# Substitutions at a nanobody interface with an HTH crp-type domain-containing protein

The target was a bacterial HTH crp-type domain-containing protein.

Target sequence: MIGNLALLDVYARVARIIRDLAQKQGEPVDGGLLIKERPTQQEIAGLIGTSRETVSRALNDFTRRGLLEMQGKKILVRWGFLQKVEDAA

Starting nanobody, numbered sequentially along the chain: DVQLVESGGGLVQAGGSLRLSCAASGFTFSEADMYWGRQAPGKGREWVSGISSDGSNTAYASSVKGRFTISRDNAKNTLYLQMNNLKPEDTALYYCVKGEKLDKNSLYYSHYDSYWGQGTQVTVSS

The predicted pose of the binder on its target:
């Protein structure tokens, strides 16, 4: 329970970083907003106070759920991600 | 061939409302995700809002959430932005933007002017 709550908090923090990047530099494309060059997973981990492995798991989870598409440093932030993060706020 | 023609801008007092329209042609409007972008004086372009091709998904920049409403009428090939509770910070040239159909390997659109309209000026006075 407590560990699951801590992971949900970290996942929310990762999601907010991705949403902020999409809002500031996202390119409008078919399917959502394209982040052309994301921070490294280590940089994200440093910003939110967690391990790189935890950031990696969060990003992979978002991808498996169809909320993000990732290729190299690029992230396509899909509609479902943008809607869900706004609703959670 | 893609044409995006914005209208509905103007001068309005703070707290006021405007409705922007974008007439689209040269592509199948109902298959394209559409966006509004803006550029304030001396600043870069920023994303304002987006709407999926069938209208089922919308999203907003945090600065406009709750005040602006994006919509589309696919029968009329028209995109809309209802702007309420306007603030001086909303002063900008507002652009209709067509989502780029991507090669999966590239995942980006590199020519903003090709898929951005000419813009319509919104000026909010205090």
């Amino acid at each position: 329970m407590i560990g699951n709550l801590a992971l949900l908090d970290v996942y929310a923090r990762v999601a907010r970083i991705i949403r902020d990047l999409a809002q500031k530099q996202g390119e409008p494309v078919d399917g959502g907003l394209l982040i052309k060059e994301r921070p490294t997973q280590q940089e994200i981990a440093g910003l939110i106070g967690t391990s790189r492995e935890t950031v990696s798991r969060a990003l992979n989870d978002f991808t498996r759920r169809g909320l993000l598409e990732m290729q190299g440093k690029k992230i396509l932030v899909r509609w479902g991600f943008l809607q869900k993060v706004e609703d959670a706020a | 061939d893609v044409q995006l023609v914005e209208s509905g801008g103007g001068l309005v007092q703070a707290g006021g409302s405007l409705r922007l329209s974008c007439a689209a042609s040269g592509f199948t409007f109902s298959e394209a995700d559409m966006y509004w972008g803006r550029q304030a004086p001396g600043k870069g372009r920023e994303w304002v809002s987006g709407i999926s091709s069938d209208g089922s998904n919308t999203a907003y920049a945090s600065s406009v959430k709750g005040r602006f409403t994006i919509s589309r009428d696919n029968a009329k090939n028209t995109l809309y932005l209802q702007m309420n509770n306007l603030k001086p910070e909303d002063t900008a040239l507002y652009y209709c933007v067509k989502g780029e159909k991507l090669d999966k390997n590239s995942l980006y659109y590199s020519h903003y002017d090709s898929y951005w309209g000419q813009g319509t000026q919104v000026t909010v006075s205090s």

All structures and binding effects were model predictions, and experiments might show otherwise.

## CDR1 and CDR3 along the target's strands

In the first design, Y35K appeared to hurt predicted binding severely. The binder's Tyr35, in CDR1, had packed against target Pro28, Val29, Leu33 and Trp79 and hydrogen-bonded to the backbone of Val29 and Gly32. The lysine variant could not be placed with confidence, but a flexible, charged chain was probably a poor replacement for a ring among these nonpolar groups.

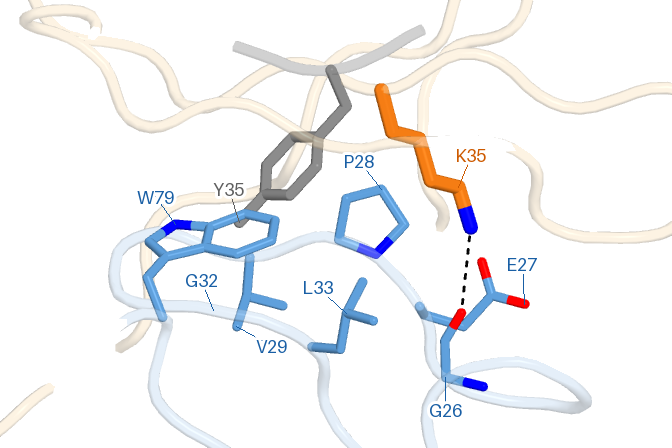
Y35K near target Pro28, Val29, Leu33 and Trp79, with the old side chain in gray, the new in orange and target residues in blue. Each close-up shows one of several predicted models, with close polar atoms joined by dashes; some don't hold up in repeat predictions, and the text doesn't count them.

With G99L, L107M and Y109E together in CDR3, predicted affinity fell. Leu99 pressed against target Pro28, Val29 and Asp30, which glycine had only grazed. Met107 exchanged target Leu34 for Leu76, and Glu109 lost the tyrosine's contact with target Glu27. The binder also shifted, breaking Tyr35's hydrogen bonds, although no single substitution could be blamed.

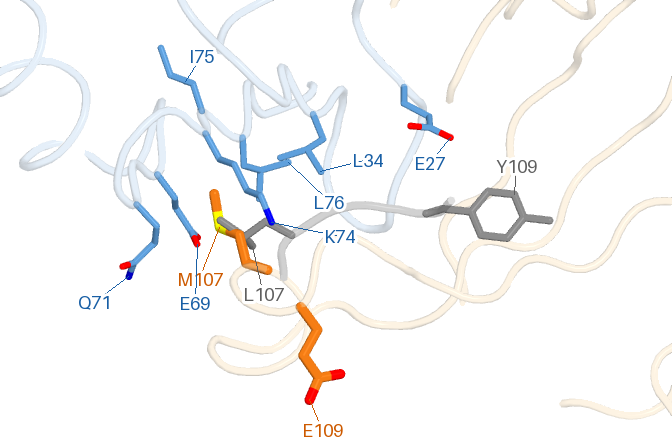
L107M and Y109E near target Glu27, Leu34, Gln71, Lys74 and Leu76.

The A32V substitution in CDR1 was predicted to be roughly neutral for affinity. Alanine had only brushed target Asp30, and valine found no lasting partner, suggesting a peripheral position. The starting design remained the incumbent.

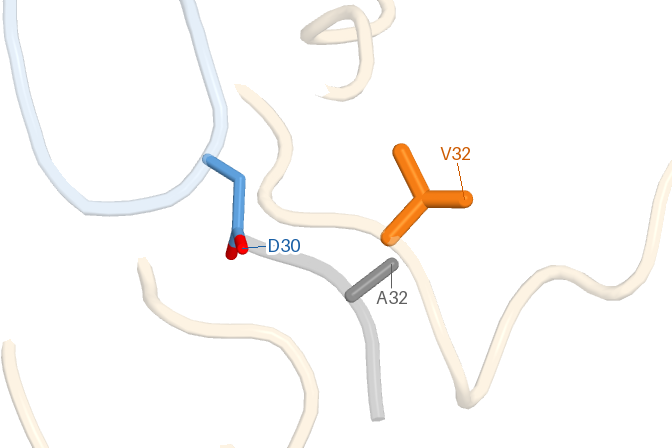
A32V beside target Asp30.

The D103I variant was expected to bind more strongly than the incumbent, and replaced it. Neither side chain at this CDR3 position kept contact with the target, so any effect was presumably indirect. Elsewhere, the binder's Asn57 and the backbone of its Thr58 gained hydrogen bonds to target Gln83, and its Ser114 gained one to target Glu27.

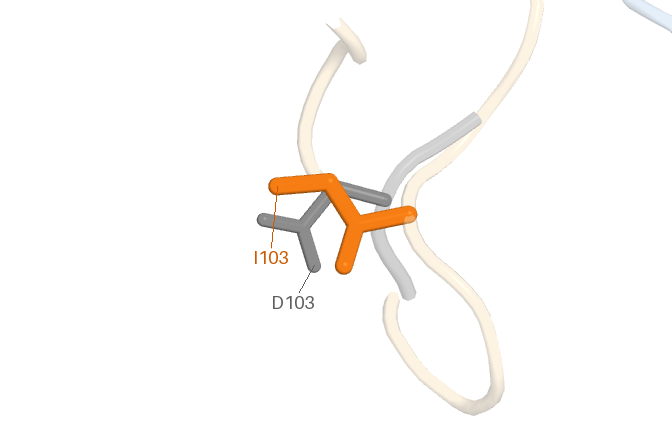
D103I, with no target residue close enough to be drawn.

## The target loop at Asp30 and Gly31

Combining G99S, Y112D and D113H in CDR3 destabilized the modelled complex. Ser99 packed against target Val29 and Asp30 and added a hydrogen bond to Asp30. Binder positions 112 and 113 had no persistent partners before or after, leaving the decline unexplained by contacts.

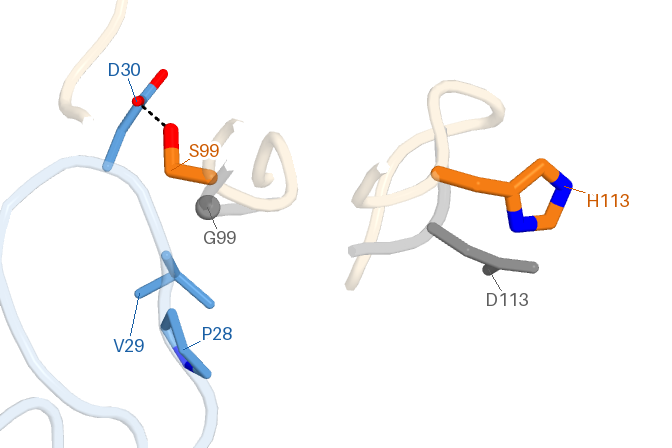
G99S and D113H, shown with target Pro28, Val29 and Asp30.

For G99S with S110E, predicted binding was weakened relative to the incumbent. Ser99 again bonded to target Asp30, while binder position 110 stayed clear of the target. The binder's Asp33, however, lost its packing and backbone hydrogen bond with Asp30.

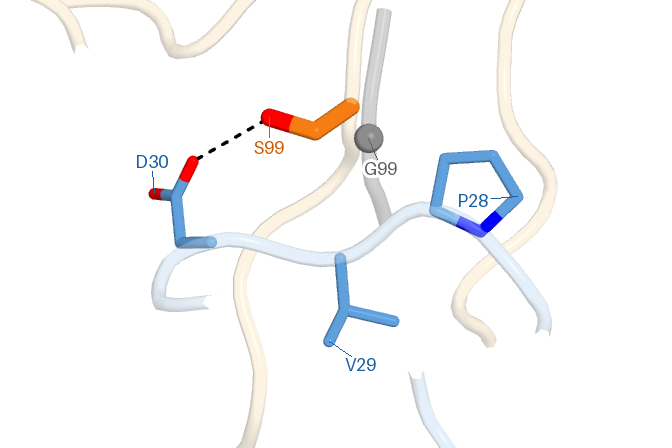
G99S, from the design also carrying S110E, near target Pro28, Val29 and Asp30.

On its own, G99S seemed to leave predicted binding about the same, and it was not retained. The small hydroxyl side chain still reached target Asp30, but the extra hydrogen bond brought no evident advantage. The two preceding declines therefore probably depended on the accompanying substitutions.

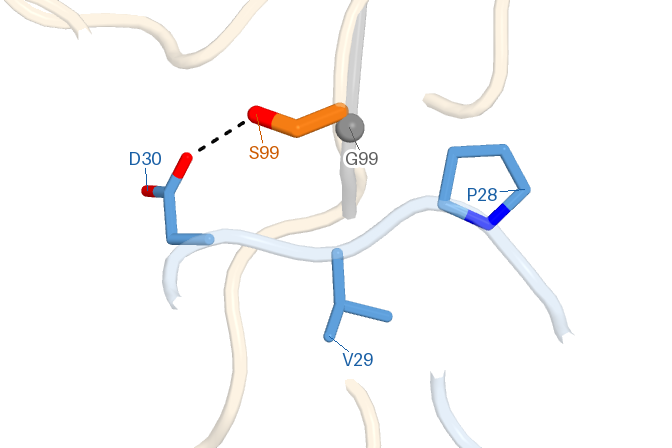
G99S alone, near target Pro28, Val29 and Asp30.

With D33I in CDR1, computed affinity dropped sharply. Although close to the like-charged target Asp30, the binder's Asp33 had made a backbone hydrogen bond to it and had also bonded to target Trp79 and the Gly31 backbone. Isoleucine packed against Asp30 and Trp79 but made none of these bonds, and the binder's Ser52 and Asn57 lost their respective contacts with target Trp79 and Gln83. The polar network apparently outweighed any charge repulsion.

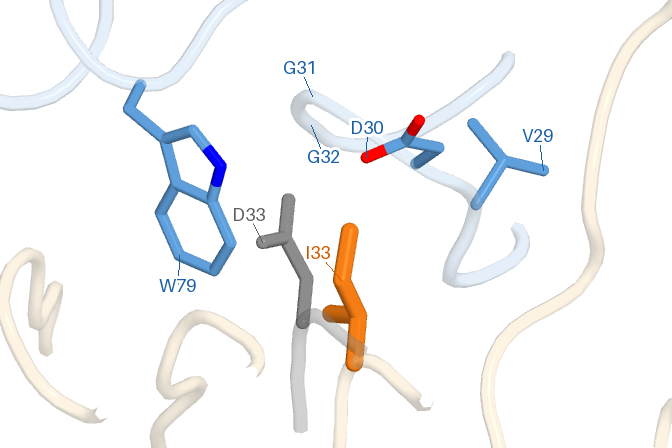
D33I near target Asp30, Gly31 and Trp79.

## Around target Glu27, Pro28 and Val29

The CDR3 substitutions V97D, L102A and Y109H together greatly reduced predicted affinity. Asp97 put a charge against target Pro28 where valine had been, and Ala102 no longer reached target Val29. His109 gave up the tyrosine's packing with target Glu27, Leu34 and Lys36, along with its hydrogen bond to Lys36. Each plausibly left nonpolar surface less well covered, but their shares could not be separated.

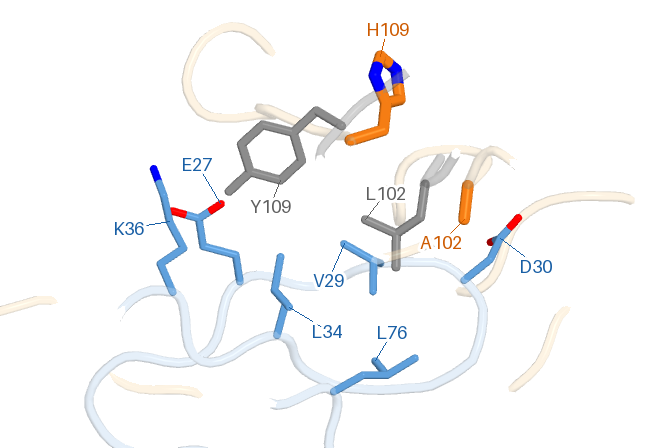
Y109H and L102A near target Glu27, Val29, Leu34 and Lys36.

A variant bearing Y35R, E100Y and Y109H was expected to bind far more weakly than the incumbent. Arg35 preserved the hydrogen bonds to the target backbone but lost target Leu33. Tyr100 kept the glutamate's backbone pairing with target Pro28 and Asp30, whereas His109 traded the tyrosine's broad packing for a hydrogen bond to target Glu27. The loss of two tyrosine rings was a possible cause, though neither was isolated here.

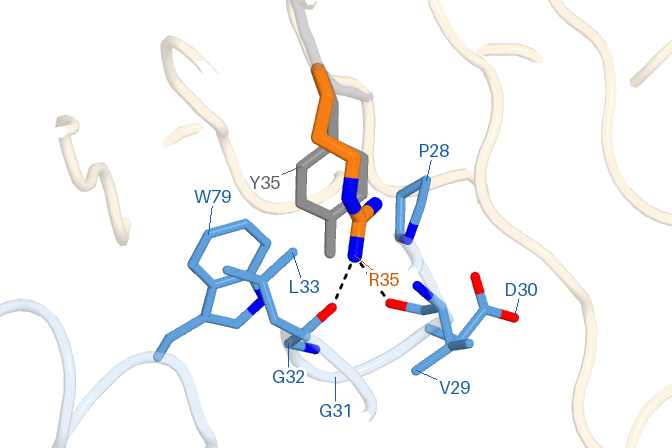
Y35R near target Pro28, Val29, Gly32, Leu33 and Trp79.

The conservative substitution D33E destabilized the predicted complex. Glutamate retained the bonds to target Gly31 and Trp79 but not the backbone bond to Asp30, and the binder's Ser52 and Asn57 again lost their contacts with Trp79 and Gln83. Since the charge was unchanged, side-chain length appeared to matter.

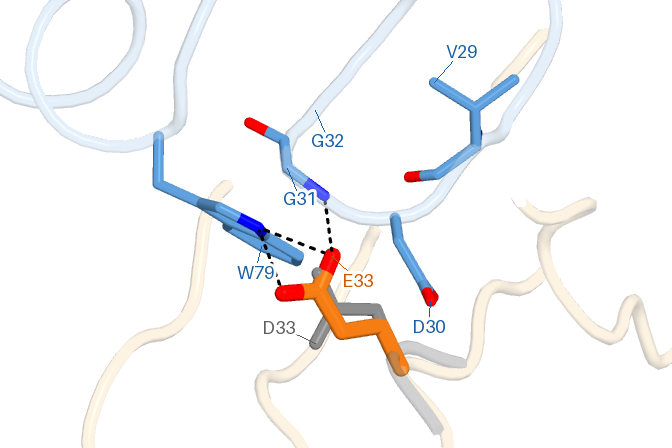
D33E near target Asp30, Gly31 and Trp79.

For G99S, E100V and Y112D, predicted binding improved, and all three entered the incumbent. Val100 maintained the backbone pairing with target Pro28 and Asp30 and the packing against Val29, while removing a negative charge near target Glu27. Ser99 lay against Val29 and Asp30, and Asp112 stayed out of contact. Because the other two substitutions had appeared in a weaker design, E100V was the likeliest contributor. It was not tested alone, however, and the design with Tyr100 had removed the same charge and fared poorly.

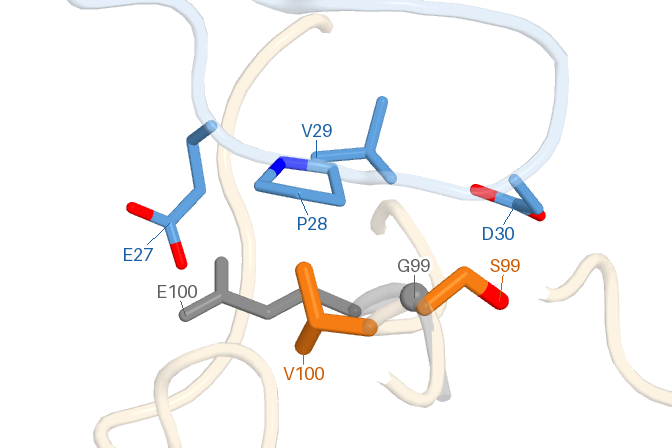
E100V and G99S near target Glu27, Pro28, Val29 and Asp30.

## The flanks of CDR3 and the pocket beside target Trp79

S114T, at the end of CDR3, appeared to impair predicted binding. Serine had hydrogen-bonded to target Glu27 through both backbone and side chain and had packed against Pro28, whereas threonine scarcely reached either. The binder's Trp47 also lost its backbone pairing with target Gln23. The added methyl group may have prevented a close approach.

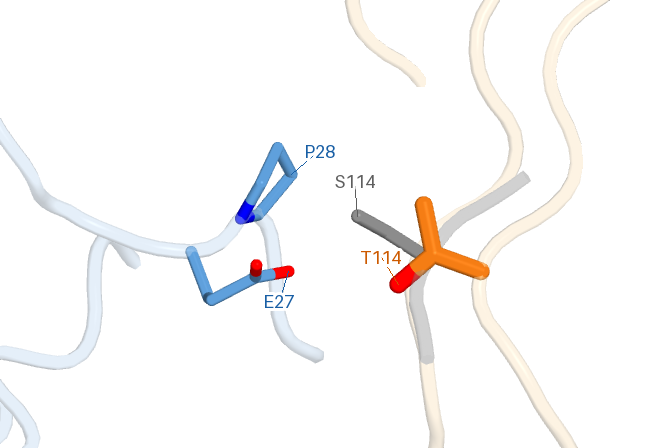
S114T near target Glu27 and Pro28.

With Y109W and H111G, predicted affinity rose, and this design became the incumbent. The binder's Tyr109 had by then been resting on target Glu27 and Leu34, and the larger indole reached Lys36 as well. Binder position 111 had no stable partner in either form, while the framework's Ser62 gained a hydrogen bond to target Arg19. Broader aromatic coverage was a reasonable explanation, although the glycine might also have helped by altering the loop.

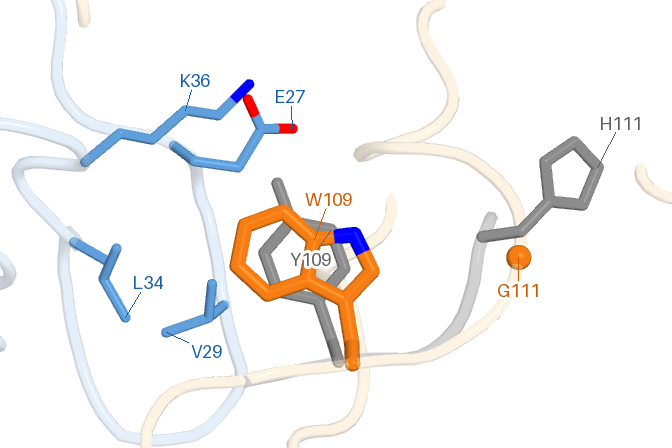
Y109W and H111G, shown with target Glu27, Val29, Leu34 and Lys36.

The Y35L substitution greatly reduced computed affinity. Leucine still met target Pro28 and Trp79, but it did not reach Leu33 and had no hydroxyl for the backbone of Val29 and Gly32. A new salt bridge between the binder's Lys104 and target Glu69 did not compensate. Hydrophobicity alone thus seemed insufficient at this position.

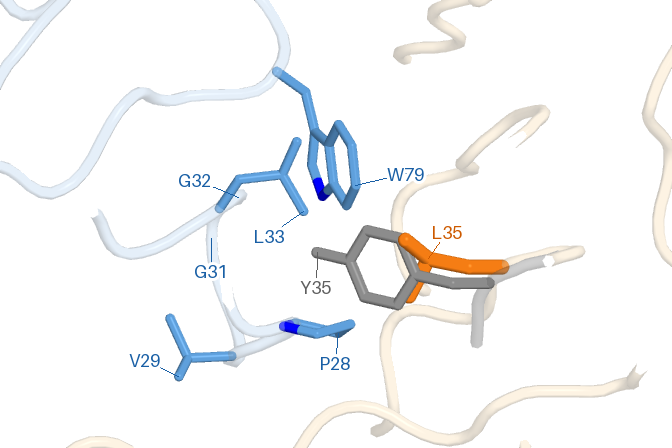
Y35L near target Pro28, Val29, Gly32, Leu33 and Trp79.

The variant combining D33Q, W109M and D113K was expected to bind more weakly than the incumbent. Gln33 kept the bond to target Gly31 but lost the Trp79 packing and the backbone bond to Asp30. Met109 retained the tryptophan's partners and added target Val29, while Lys113 forfeited the salt bridge that aspartate had formed with target Lys36. The changes at binder positions 33 and 113 both offered plausible explanations.

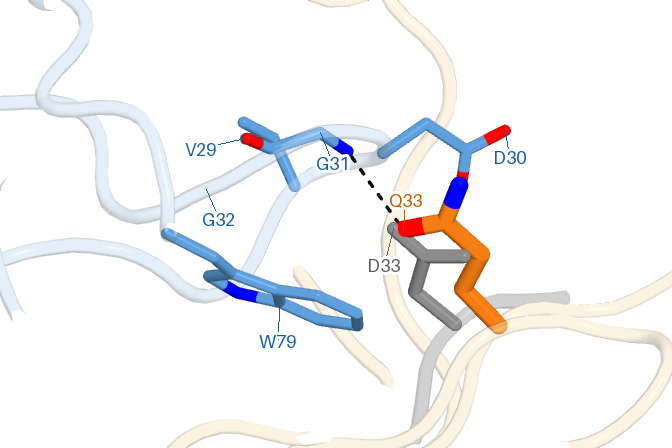
D33Q near target Asp30, Gly31 and Trp79.

## The interface as a whole

The best design carried G99S, E100V, D103I, Y109W, H111G and Y112D, all in CDR3. It had a confidently modelled interface and was predicted to bind far better than the starting nanobody.

Its sequence was: DVQLVESGGGLVQAGGSLRLSCAASGFTFSEADMYWGRQAPGKGREWVSGISSDGSNTAYASSVKGRFTISRDNAKNTLYLQMNNLKPEDTALYYCVKSVKLIKNSLYWSGDDSYWGQGTQVTVSS

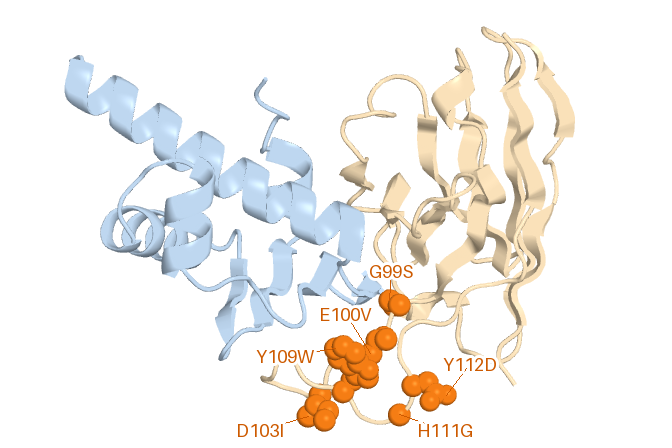
The whole final complex, with the target in pale blue, the binder in pale orange and side chains differing from the start as orange spheres.

The predictions favored a binder anchored on the target segment from Glu27 to Leu34 and on Trp79. Binder position 35 was best served by tyrosine, which combined ring packing with hydrogen bonds to the target backbone, and position 33 by the short, polar aspartate. Position 114 preferred serine to threonine beside target Glu27.

With less certainty, because the substitutions came in groups, the predictions favored valine at binder position 100, nonpolar side chains at 97 and 102, tryptophan at 109 over target Leu34 and Lys36, and aspartate at 113 near Lys36. Position 99 tolerated serine, and isoleucine at 103 helped without direct contact. The binder's Leu107 covered target Leu34 and Leu76, and its Trp47, Ser52, Asn57 and Ala59 extended the interface across target Gln23, Trp79, Leu82 and Gln83, although none of these was varied alone.

The changes to avoid, according to the predictions, were charged or aliphatic replacements for the binder's Tyr35, longer or nonpolar replacements for Asp33, branching at Ser114, and combinations that stripped nonpolar cover from the target's strands.